# Shaping an antibody against a nematode thioredoxin

The target is thioredoxin, a small redox protein, from the nematode Ditylenchus dipsaci. The site is an acidic, largely helical surface with an adjoining loop that exposes both backbone and nonpolar side chains.

Target sequence: MVVLEPKDTDEFEKILKNASKSKQMVVVDFFATWCGPCRMMGPKFHKMAEQYAEMIFVKLDVEEHEELVGEYDVKVMPTFVFIKNNDQVEMIEGNNEADLRAALEKHHK

The binder is an antibody Fv, with residues numbered sequentially along each chain.

Starting sequences: VH: QVQLQQPGAELVKPGASVKLSCKASGYTFTGRNMNWVKQRPGQGLEWIGNINPKFGTTNYNEKFKRKATLTVDTSSSTAYMQLSSLTSDDSAVYYCVRLKQSEGVYFYWGQGTLVTVSA VL: DIVMTQAAPSVSVTPGESVSISCRSSKSFLEGGRISFLYWFLQRPGQSPQLLIYRISNRASGVPDRFSGSGSGTAFTLRISRVEAEDVGVYYCLQRLGGLYTFGAGTKLELK

Predicted structure:
Amino acid sequence: MVVLEPKDTDEFEKILKNASKSKQMVVVDFFATWCGPCRMMGPKFHKMAEQYAEMIFVKLDVEEHEELVGEYDVKVMPTFVFIKNNDQVEMIEGNNEADLRAALEKHHK
Amino acid sequence: QVQLQQPGAELVKPGASVKLSCKASGYTFTGRNMNWVKQRPGQGLEWIGNINPKFGTTNYNEKFKRKATLTVDTSSSTAYMQLSSLTSDDSAVYYCVRLKQSEGVYFYWGQGTLVTVSA
Amino acid sequence: DIVMTQAAPSVSVTPGESVSISCRSSKSFLEGGRISFLYWFLQRPGQSPQLLIYRISNRASGVPDRFSGSGSGTAFTLRISRVEAEDVGVYYCLQRLGGLYTFGAGTKLELK
């Protein structure tokens, strides 16, 4: 399973719509290329996408997604957002791999 | 086409409240932040706050936290701002504003509502 | 909270020449890993504000290349080359930091 990189808000919304139809969780990584903790979490996020193939993994560069950063009230990087049926169900702020893995285990069924 | 429609003017008395509306069209209203901005005549712009119609989350400039209350009606695609305990300092044009990102960034402004607080 | 300072309330420029407008933030964009954005707007007389620059240096759609933005940390500059009569108005910087937006007080551009 590859990590998706929509180019804009419209593409992201299509991913959410398709995931809702398939009853899949969407996991979003809000990152920036200049962010050290984001660079450390990126490879781990990619591996998690392989491990939780039933979920849809998305990464959004905050510098290219100002609208979505505002809409999900993202304040720090990295931030991970869990979305089910177009609703935010969890947000994990910062370089917190343990909390991210716990959330993945909680929602993977 | 994104359009934000606001009434042109409101005349109100000191101490009263007013509820300003912003009707959105040309995009999916739910899930999109709506911002509010104040500009007194001949003066600069002040950001008041925003609201996400889908999540109900709000952010307020501290200066306006006890002055403004932001709400939405998703069924009519309308955002509202209530201003309370009006004084002459509240006389201003109030804009609703949407940031859109596609290939680039766009700000769409309503035409503004002129609020006049008059004894 | 954040204060955005535009130290010059006005600038005067001869048509065809260049001008720079400054904006300073009380807090750095990179401080504490917080997400921040910096914009420039022009408000012409009787009009709503028009976006000129986003993310410090990116021109908005339809904005001429004689407008450019630069800066880092807490200090930002809008440069206007070959100033024209239609550039008259008030220029505002806007910062988004921590989910909050803050305008500078504005700098009025006048022609000599």

All structures and binding effects here are predicted by computation, and none has been measured. Each candidate is made from the incumbent, the best design so far, and compared with it. The starting design is the first incumbent.

## 1. What do heavy-chain R32L and light-chain Y54L do together?

Heavy-chain R32, in CDR-H1, forms salt bridges with target E13, E67 and E71. Light-chain Y54, in the framework, only grazes target E66.

Predicted affinity is much lower. The pose shifts, L32 merely rests against target E67, and L54 has no steady contact. Heavy-chain R98 also loses its salt bridge to E67. Removing a positive charge from among glutamates is a likely cause, though the swaps are not separated here.

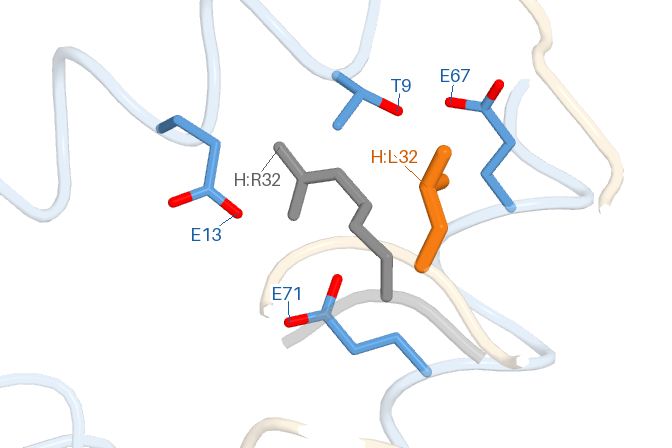
Heavy-chain R32L near target T9, E13, E67 and E71, with the old side chain gray, the new one orange and target residues blue. These views use one predicted model apiece and draw its polar contacts as dashes; a bond that most other predictions lack is treated as absent in the text.

## 2. How does heavy-chain E103W fare with light-chain Y54N?

Heavy-chain E103, in CDR-H3, has no steady target contact, and light-chain Y54 brushes target E66.

The pair gives much lower predicted affinity, and the complex cannot be modelled with confidence. The sparse original contacts do not explain this. Both candidates that replace Y54 fare poorly, so it may support nearby loops, but each carries another swap.

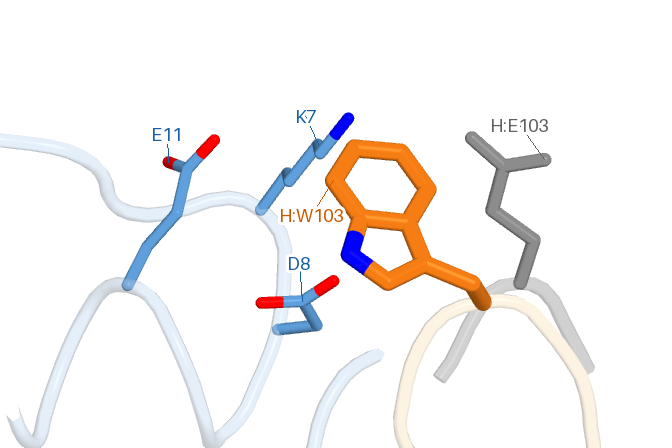
Heavy-chain E103W overlaid on the incumbent's pose, with target K7, D8 and E11.

## 3. What follows from light-chain I35R?

Light-chain I35, in CDR-L1, nestles among target V62, V69, V74, K75, V76 and M77, and makes a backbone-to-backbone hydrogen bond with K75.

Predicted affinity is far lower, with no reliable binding arrangement. Although the wider surface is acidic, this patch is mostly nonpolar, and burying a charge in it is probably costly.

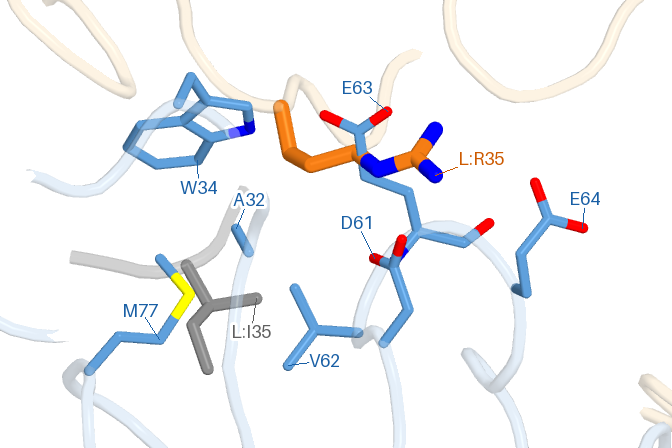
Light-chain I35R overlaid on the incumbent's pose, with target residues including W34, V62, E63 and M77.

## 4. What is the effect of heavy-chain G31S?

Heavy-chain G31, in CDR-H1, makes only glancing contact with target E71.

This candidate has lower predicted affinity. S31 gains a hydrogen bond to target E13, while heavy-chain L99 loses its contact with target E67. The new bond may not repay a small rearrangement elsewhere, but the contacts leave the cause uncertain.

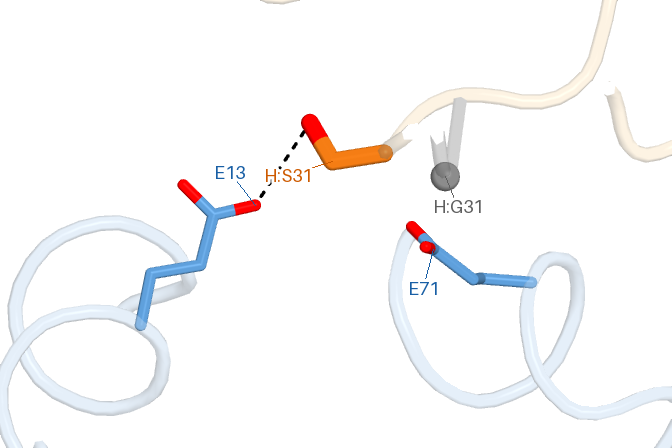
Heavy-chain G31S with target E13 and E71.

## 5. How does heavy-chain R32Y compare?

This swap puts an aromatic ring in place of the arginine that pairs with target E13, E67 and E71.

Predicted affinity is much lower, and no dependable pose emerges. Tyrosine can donate a hydrogen bond but cannot offset the glutamates' charge. Taken with the leucine candidate, this suggests the position needs its positive charge.

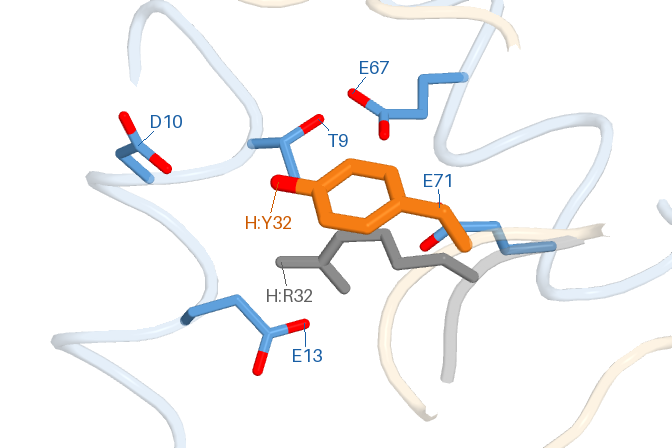
Heavy-chain R32Y overlaid on the incumbent's pose, with target T9, D10, E13, E67 and E71.

## 6. What comes of heavy-chain K54L/Q101E?

Heavy-chain K54, in CDR-H2, lies against target N86 and hydrogen-bonds to its backbone. Heavy-chain Q101, in CDR-H3, hydrogen-bonds to the target backbone from E64 through E67.

The result is lower predicted affinity. L54 only skims target N86 and D87, and E101 keeps most of the backbone bonds but loses the one to E64. Both swaps remove a hydrogen-bond donor and make the binder more negative against an acidic surface, so either could contribute.

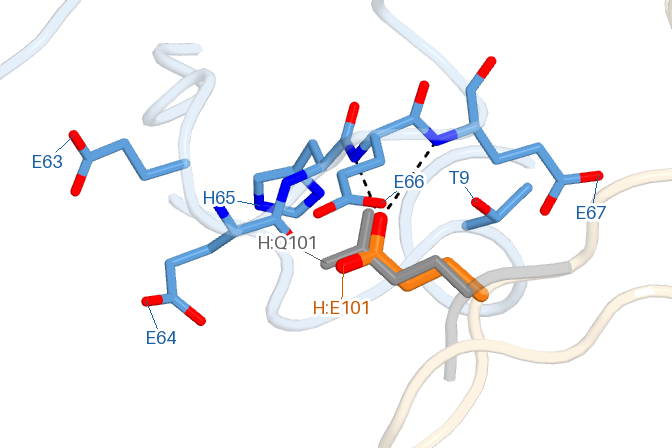
Heavy-chain Q101E with target T9 and E63 through E67.

## 7. What happens with heavy-chain V105K?

Heavy-chain V105, in CDR-H3, sits at the edge of contact with target E66.

Predicted affinity is far lower, and the binder's placement becomes uncertain. The contacts offer no explanation, although valine may help hold the loop's shape. Nearby glutamates are evidently not enough to make a lysine useful.

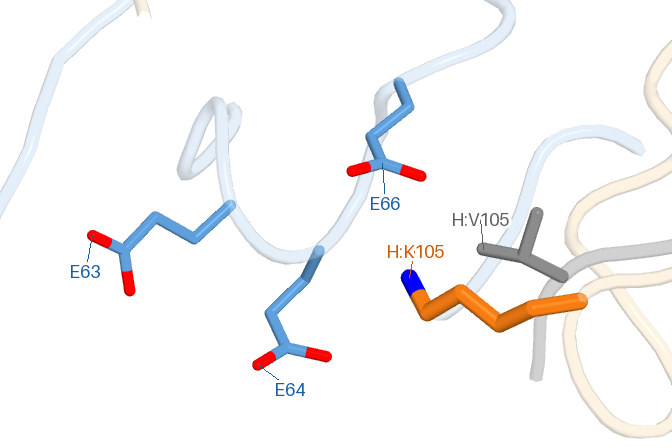
Heavy-chain V105K with target E63, E64 and E66.

## 8. What do heavy-chain F29H and light-chain I35F do together?

Heavy-chain F29, in CDR-H1, makes no lasting target contact. Light-chain I35 occupies the nonpolar patch around target V62, V69, V74 and M77.

Predicted affinity is higher, and this candidate becomes the incumbent. H29 reaches target T9, D10 and E13, hydrogen-bonding to D10. F35 keeps the isoleucine's contacts and its backbone bond to K75, while heavy-chain N52 and K54 lose their bonds to the target backbone. The ring may fill the patch better and the histidine adds a polar contact, but neither swap can be credited alone.

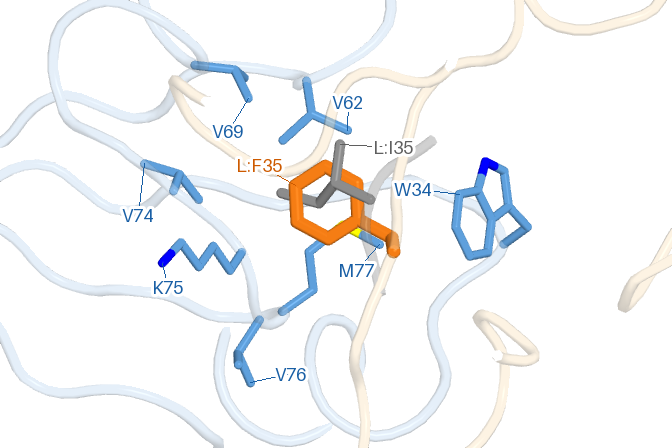
Light-chain I35F with target W34, V62, V69 and V74 through M77.

## 9. What is the effect of light-chain F37H?

Light-chain F37, in CDR-L1, lies across target V62, E66 and V69.

The swap leaves predicted affinity much lower, without a trustworthy pose. Histidine keeps a flat ring but is smaller and more polar, which probably makes it a poor cover for the valines.

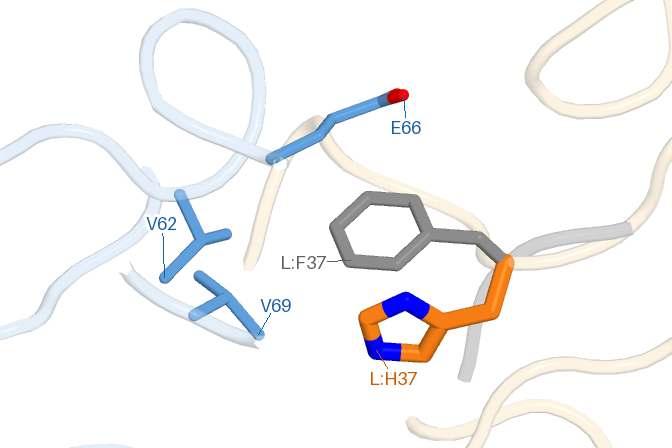
Light-chain F37H overlaid on the incumbent's pose, with target V62, E66 and V69.

## 10. How does light-chain F35M fare?

The incumbent's light-chain F35 contacts target V62, V69 and V74 through M77, and bonds to the K75 backbone.

Far lower predicted affinity follows. M35 loses both the patch and the backbone bond, and only brushes target W34. Being nonpolar seems insufficient: isoleucine and phenylalanine offer a branched or rigid shape that slender, flexible methionine lacks.

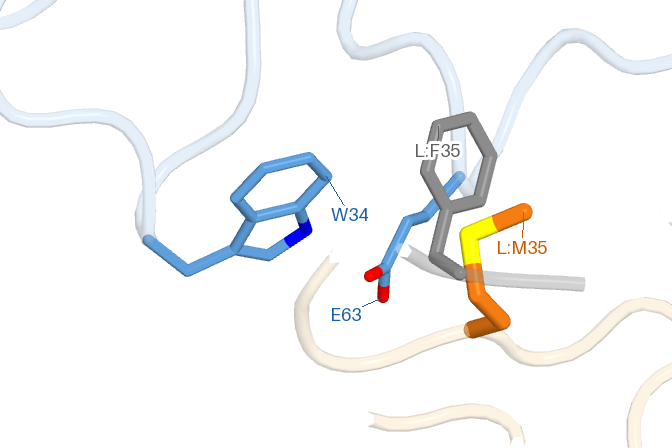
Light-chain F35M with target W34 and E63, the old binder overlaid on the new pose.

## 11. What comes of light-chain F35H/F37L?

These neighboring rings share target V62 and V69, with F35 also reaching V74 through M77 and F37 reaching E66.

Predicted affinity is much lower, and no convincing complex forms in the model. Making one side chain polar and the other smaller probably weakens their joint hold on the patch, though the share of each is unknown.

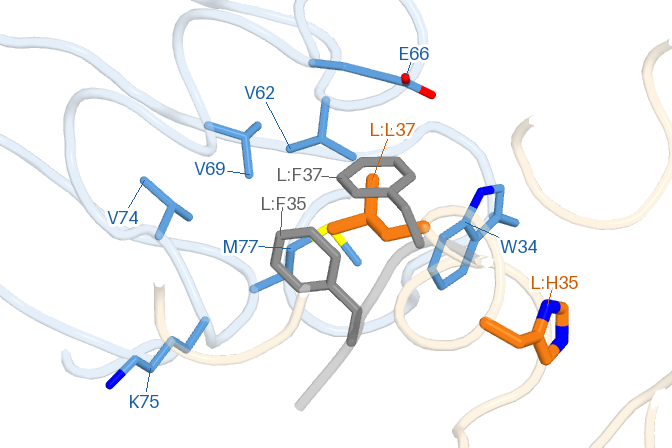
Light-chain F35H/F37L overlaid on the incumbent's pose, with target residues including V62, E66, V69, V74 and M77.

## 12. What follows from light-chain R34S?

Light-chain R34, in CDR-L1, lightly touches target K75 and V76.

This candidate takes over as incumbent, with higher predicted affinity. S34 itself only grazes target W34 and K75. Farther away, heavy-chain N52 and K54 regain their bonds to the backbone of target E71 and N86, and heavy-chain F55 again meets Q88, although some other contacts lapse. Removing a long, positive side chain beside target K75 may relieve repulsion and let the binder settle.

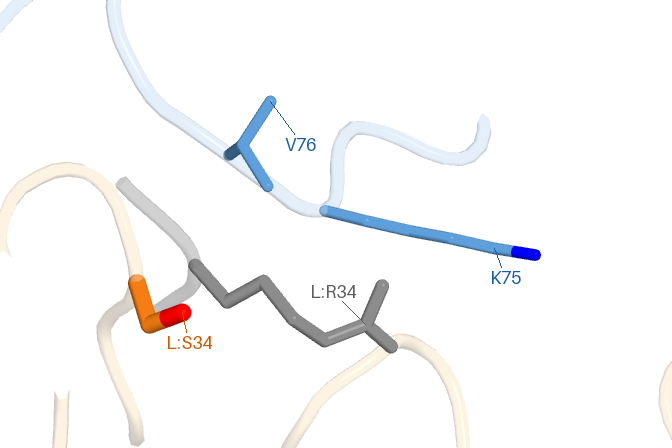
Light-chain R34S with target K75 and V76.

## 13. How does heavy-chain G31F compare?

Heavy-chain G31 still has just a faint contact with target E71.

Predicted affinity is about the same, so the incumbent keeps its glycine. F31 finds no steady partner on the target. The position apparently tolerates bulk without using it, which makes size alone an unlikely explanation for the earlier serine result.

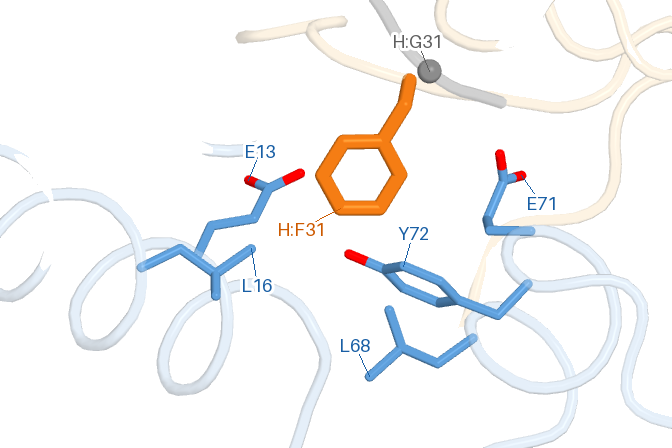
Heavy-chain G31F with target E13, L16, L68, E71 and Y72.

## 14. What do heavy-chain F55G and light-chain F37L do together?

Heavy-chain F55, in CDR-H2, rests against target Y72, D87 and Q88. Light-chain F37 covers target V62, E66 and V69.

Together they give lower predicted affinity. G55 has no stable contact, and L37 keeps E66 but loses the valines. Heavy-chain N52 and K54 lose their backbone bonds, while heavy-chain R32 and K54 gain salt bridges to target D10 and E13, respectively. Those gains apparently do not replace the lost aromatic packing, though either swap could dominate.

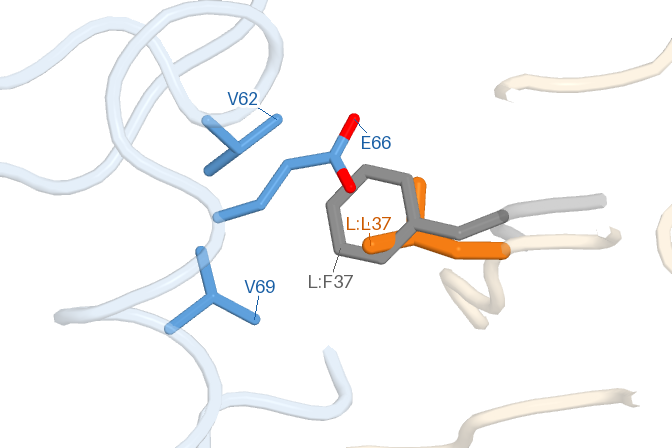
Light-chain F37L with target V62, E66 and V69.

## 15. What happens with heavy-chain Q101E alone?

In the incumbent, heavy-chain Q101 hydrogen-bonds to the backbone of target E64, E66 and E67 and leans on H65 and E66.

Predicted affinity is lower. E101 again loses the bond to E64, and its charge sits close to that of E66. Glutamine can both donate and accept hydrogen bonds, whereas charged glutamate only accepts and is repelled by its acidic neighbors. That probably contributed to the K54L/Q101E result too.

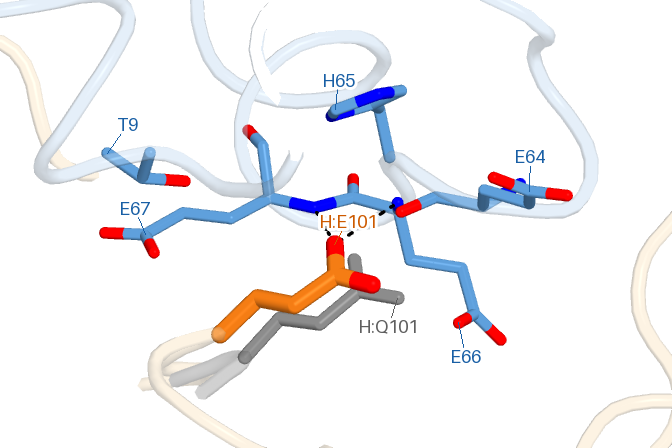
Heavy-chain Q101E with target T9 and E64 through E67.

## 16. How does heavy-chain K100Y fare with light-chain F35G?

Heavy-chain K100, in CDR-H3, just reaches target E67. Light-chain F35 sits among target W34, V62, V69 and V74 through M77.

The pair has far lower predicted affinity and no well-defined pose. Glycine would leave the nonpolar patch empty, the likelier cause given the other swaps at position 35. The tyrosine's own effect is unknown.

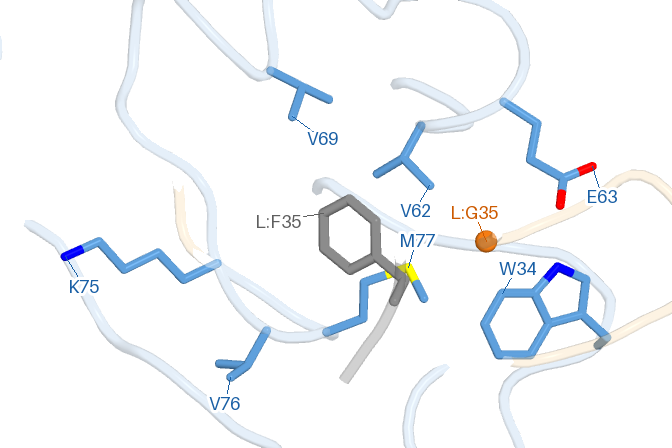
Light-chain F35G overlaid on the incumbent's pose, with target residues including W34, V62, V69, V76 and M77.

## 17. What comes of light-chain G33F/F37L?

Light-chain G33, in CDR-L1, makes a backbone-to-backbone hydrogen bond with target M77. Light-chain F37 contacts target V62, E66 and V69.

Predicted affinity is much lower, and the docking is too uncertain to interpret. Glycine may permit a close backbone approach that a ring obstructs. However, every candidate carrying F37L has also fared poorly, so G33F cannot take the blame alone.

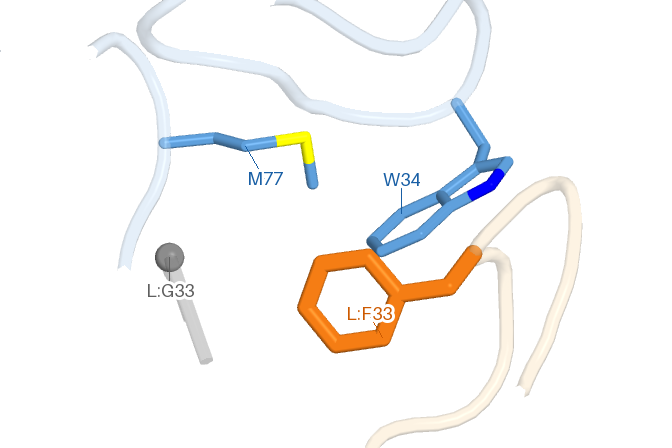
Light-chain G33F overlaid on the incumbent's pose, with target W34 and M77.

## 18. What do heavy-chain K100V and light-chain G98K do together?

Heavy-chain K100 grazes target E67, and light-chain G98, in CDR-L3, grazes target K75.

Predicted affinity is higher, making this the incumbent. Both new residues remain at the fringe of the same partners. Around target E71, heavy-chain H29 gains a hydrogen bond, K54 a salt bridge and F55 a packing contact, while R32 gives up its bridges to E13 and E71. The benefit may come from this rearrangement, but the swapped residues' own contacts do not explain it or show which matters.

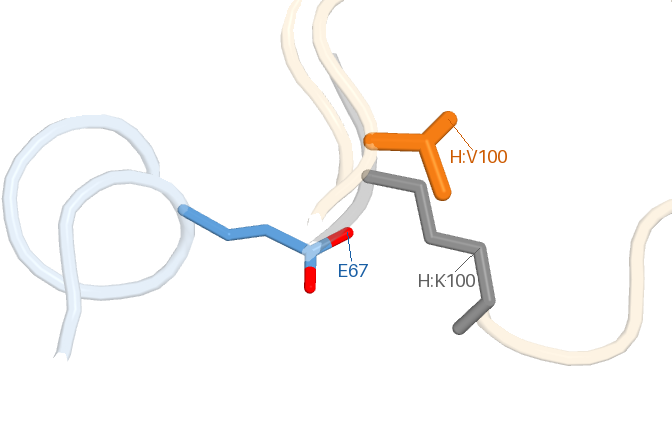
Heavy-chain K100V with target E67.

## The resulting design

Candidate 18 is the best overall, carrying heavy-chain F29H/K100V and light-chain R34S/I35F/G98K. Its predicted affinity is much higher than that of the starting design, and its interface is modelled with confidence.

Final sequences: VH: QVQLQQPGAELVKPGASVKLSCKASGYTHTGRNMNWVKQRPGQGLEWIGNINPKFGTTNYNEKFKRKATLTVDTSSSTAYMQLSSLTSDDSAVYYCVRLVQSEGVYFYWGQGTLVTVSA VL: DIVMTQAAPSVSVTPGESVSISCRSSKSFLEGGSFSFLYWFLQRPGQSPQLLIYRISNRASGVPDRFSGSGSGTAFTLRISRVEAEDVGVYYCLQRLKGLYTFGAGTKLELK

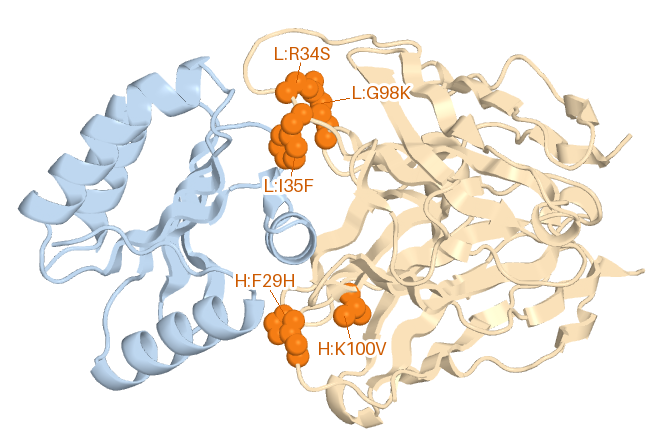
The whole final complex, with the target pale blue, the binder pale orange and side chains that differ from the start as orange spheres.

## What this target wants

The predictions favor large, firmly shaped nonpolar side chains on the patch around target V62, V69, V74 and M77. Light-chain 35 works with phenylalanine or isoleucine, and light-chain 37 does best with phenylalanine. Beside them, they favor serine over arginine at light-chain 34, and the best design keeps light-chain G33 bonded to the M77 backbone.

On the acidic surface, they favor arginine at heavy-chain 32, paired with target E67, and neutral glutamine at heavy-chain 101 to bind the backbone around E64 to E67. Less directly tested are heavy-chain H29 and K54 at target E71, heavy-chain F55 against Y72, and light-chain Y39 and R55 at E66.

The predictions argue against polar, flexible or tiny side chains on the nonpolar patch, against losing the charge of heavy-chain R32, and against an acid at heavy-chain 101. Added positive charge is no general remedy either: light-chain I35R and heavy-chain V105K both give much lower predicted affinity, despite the glutamates nearby.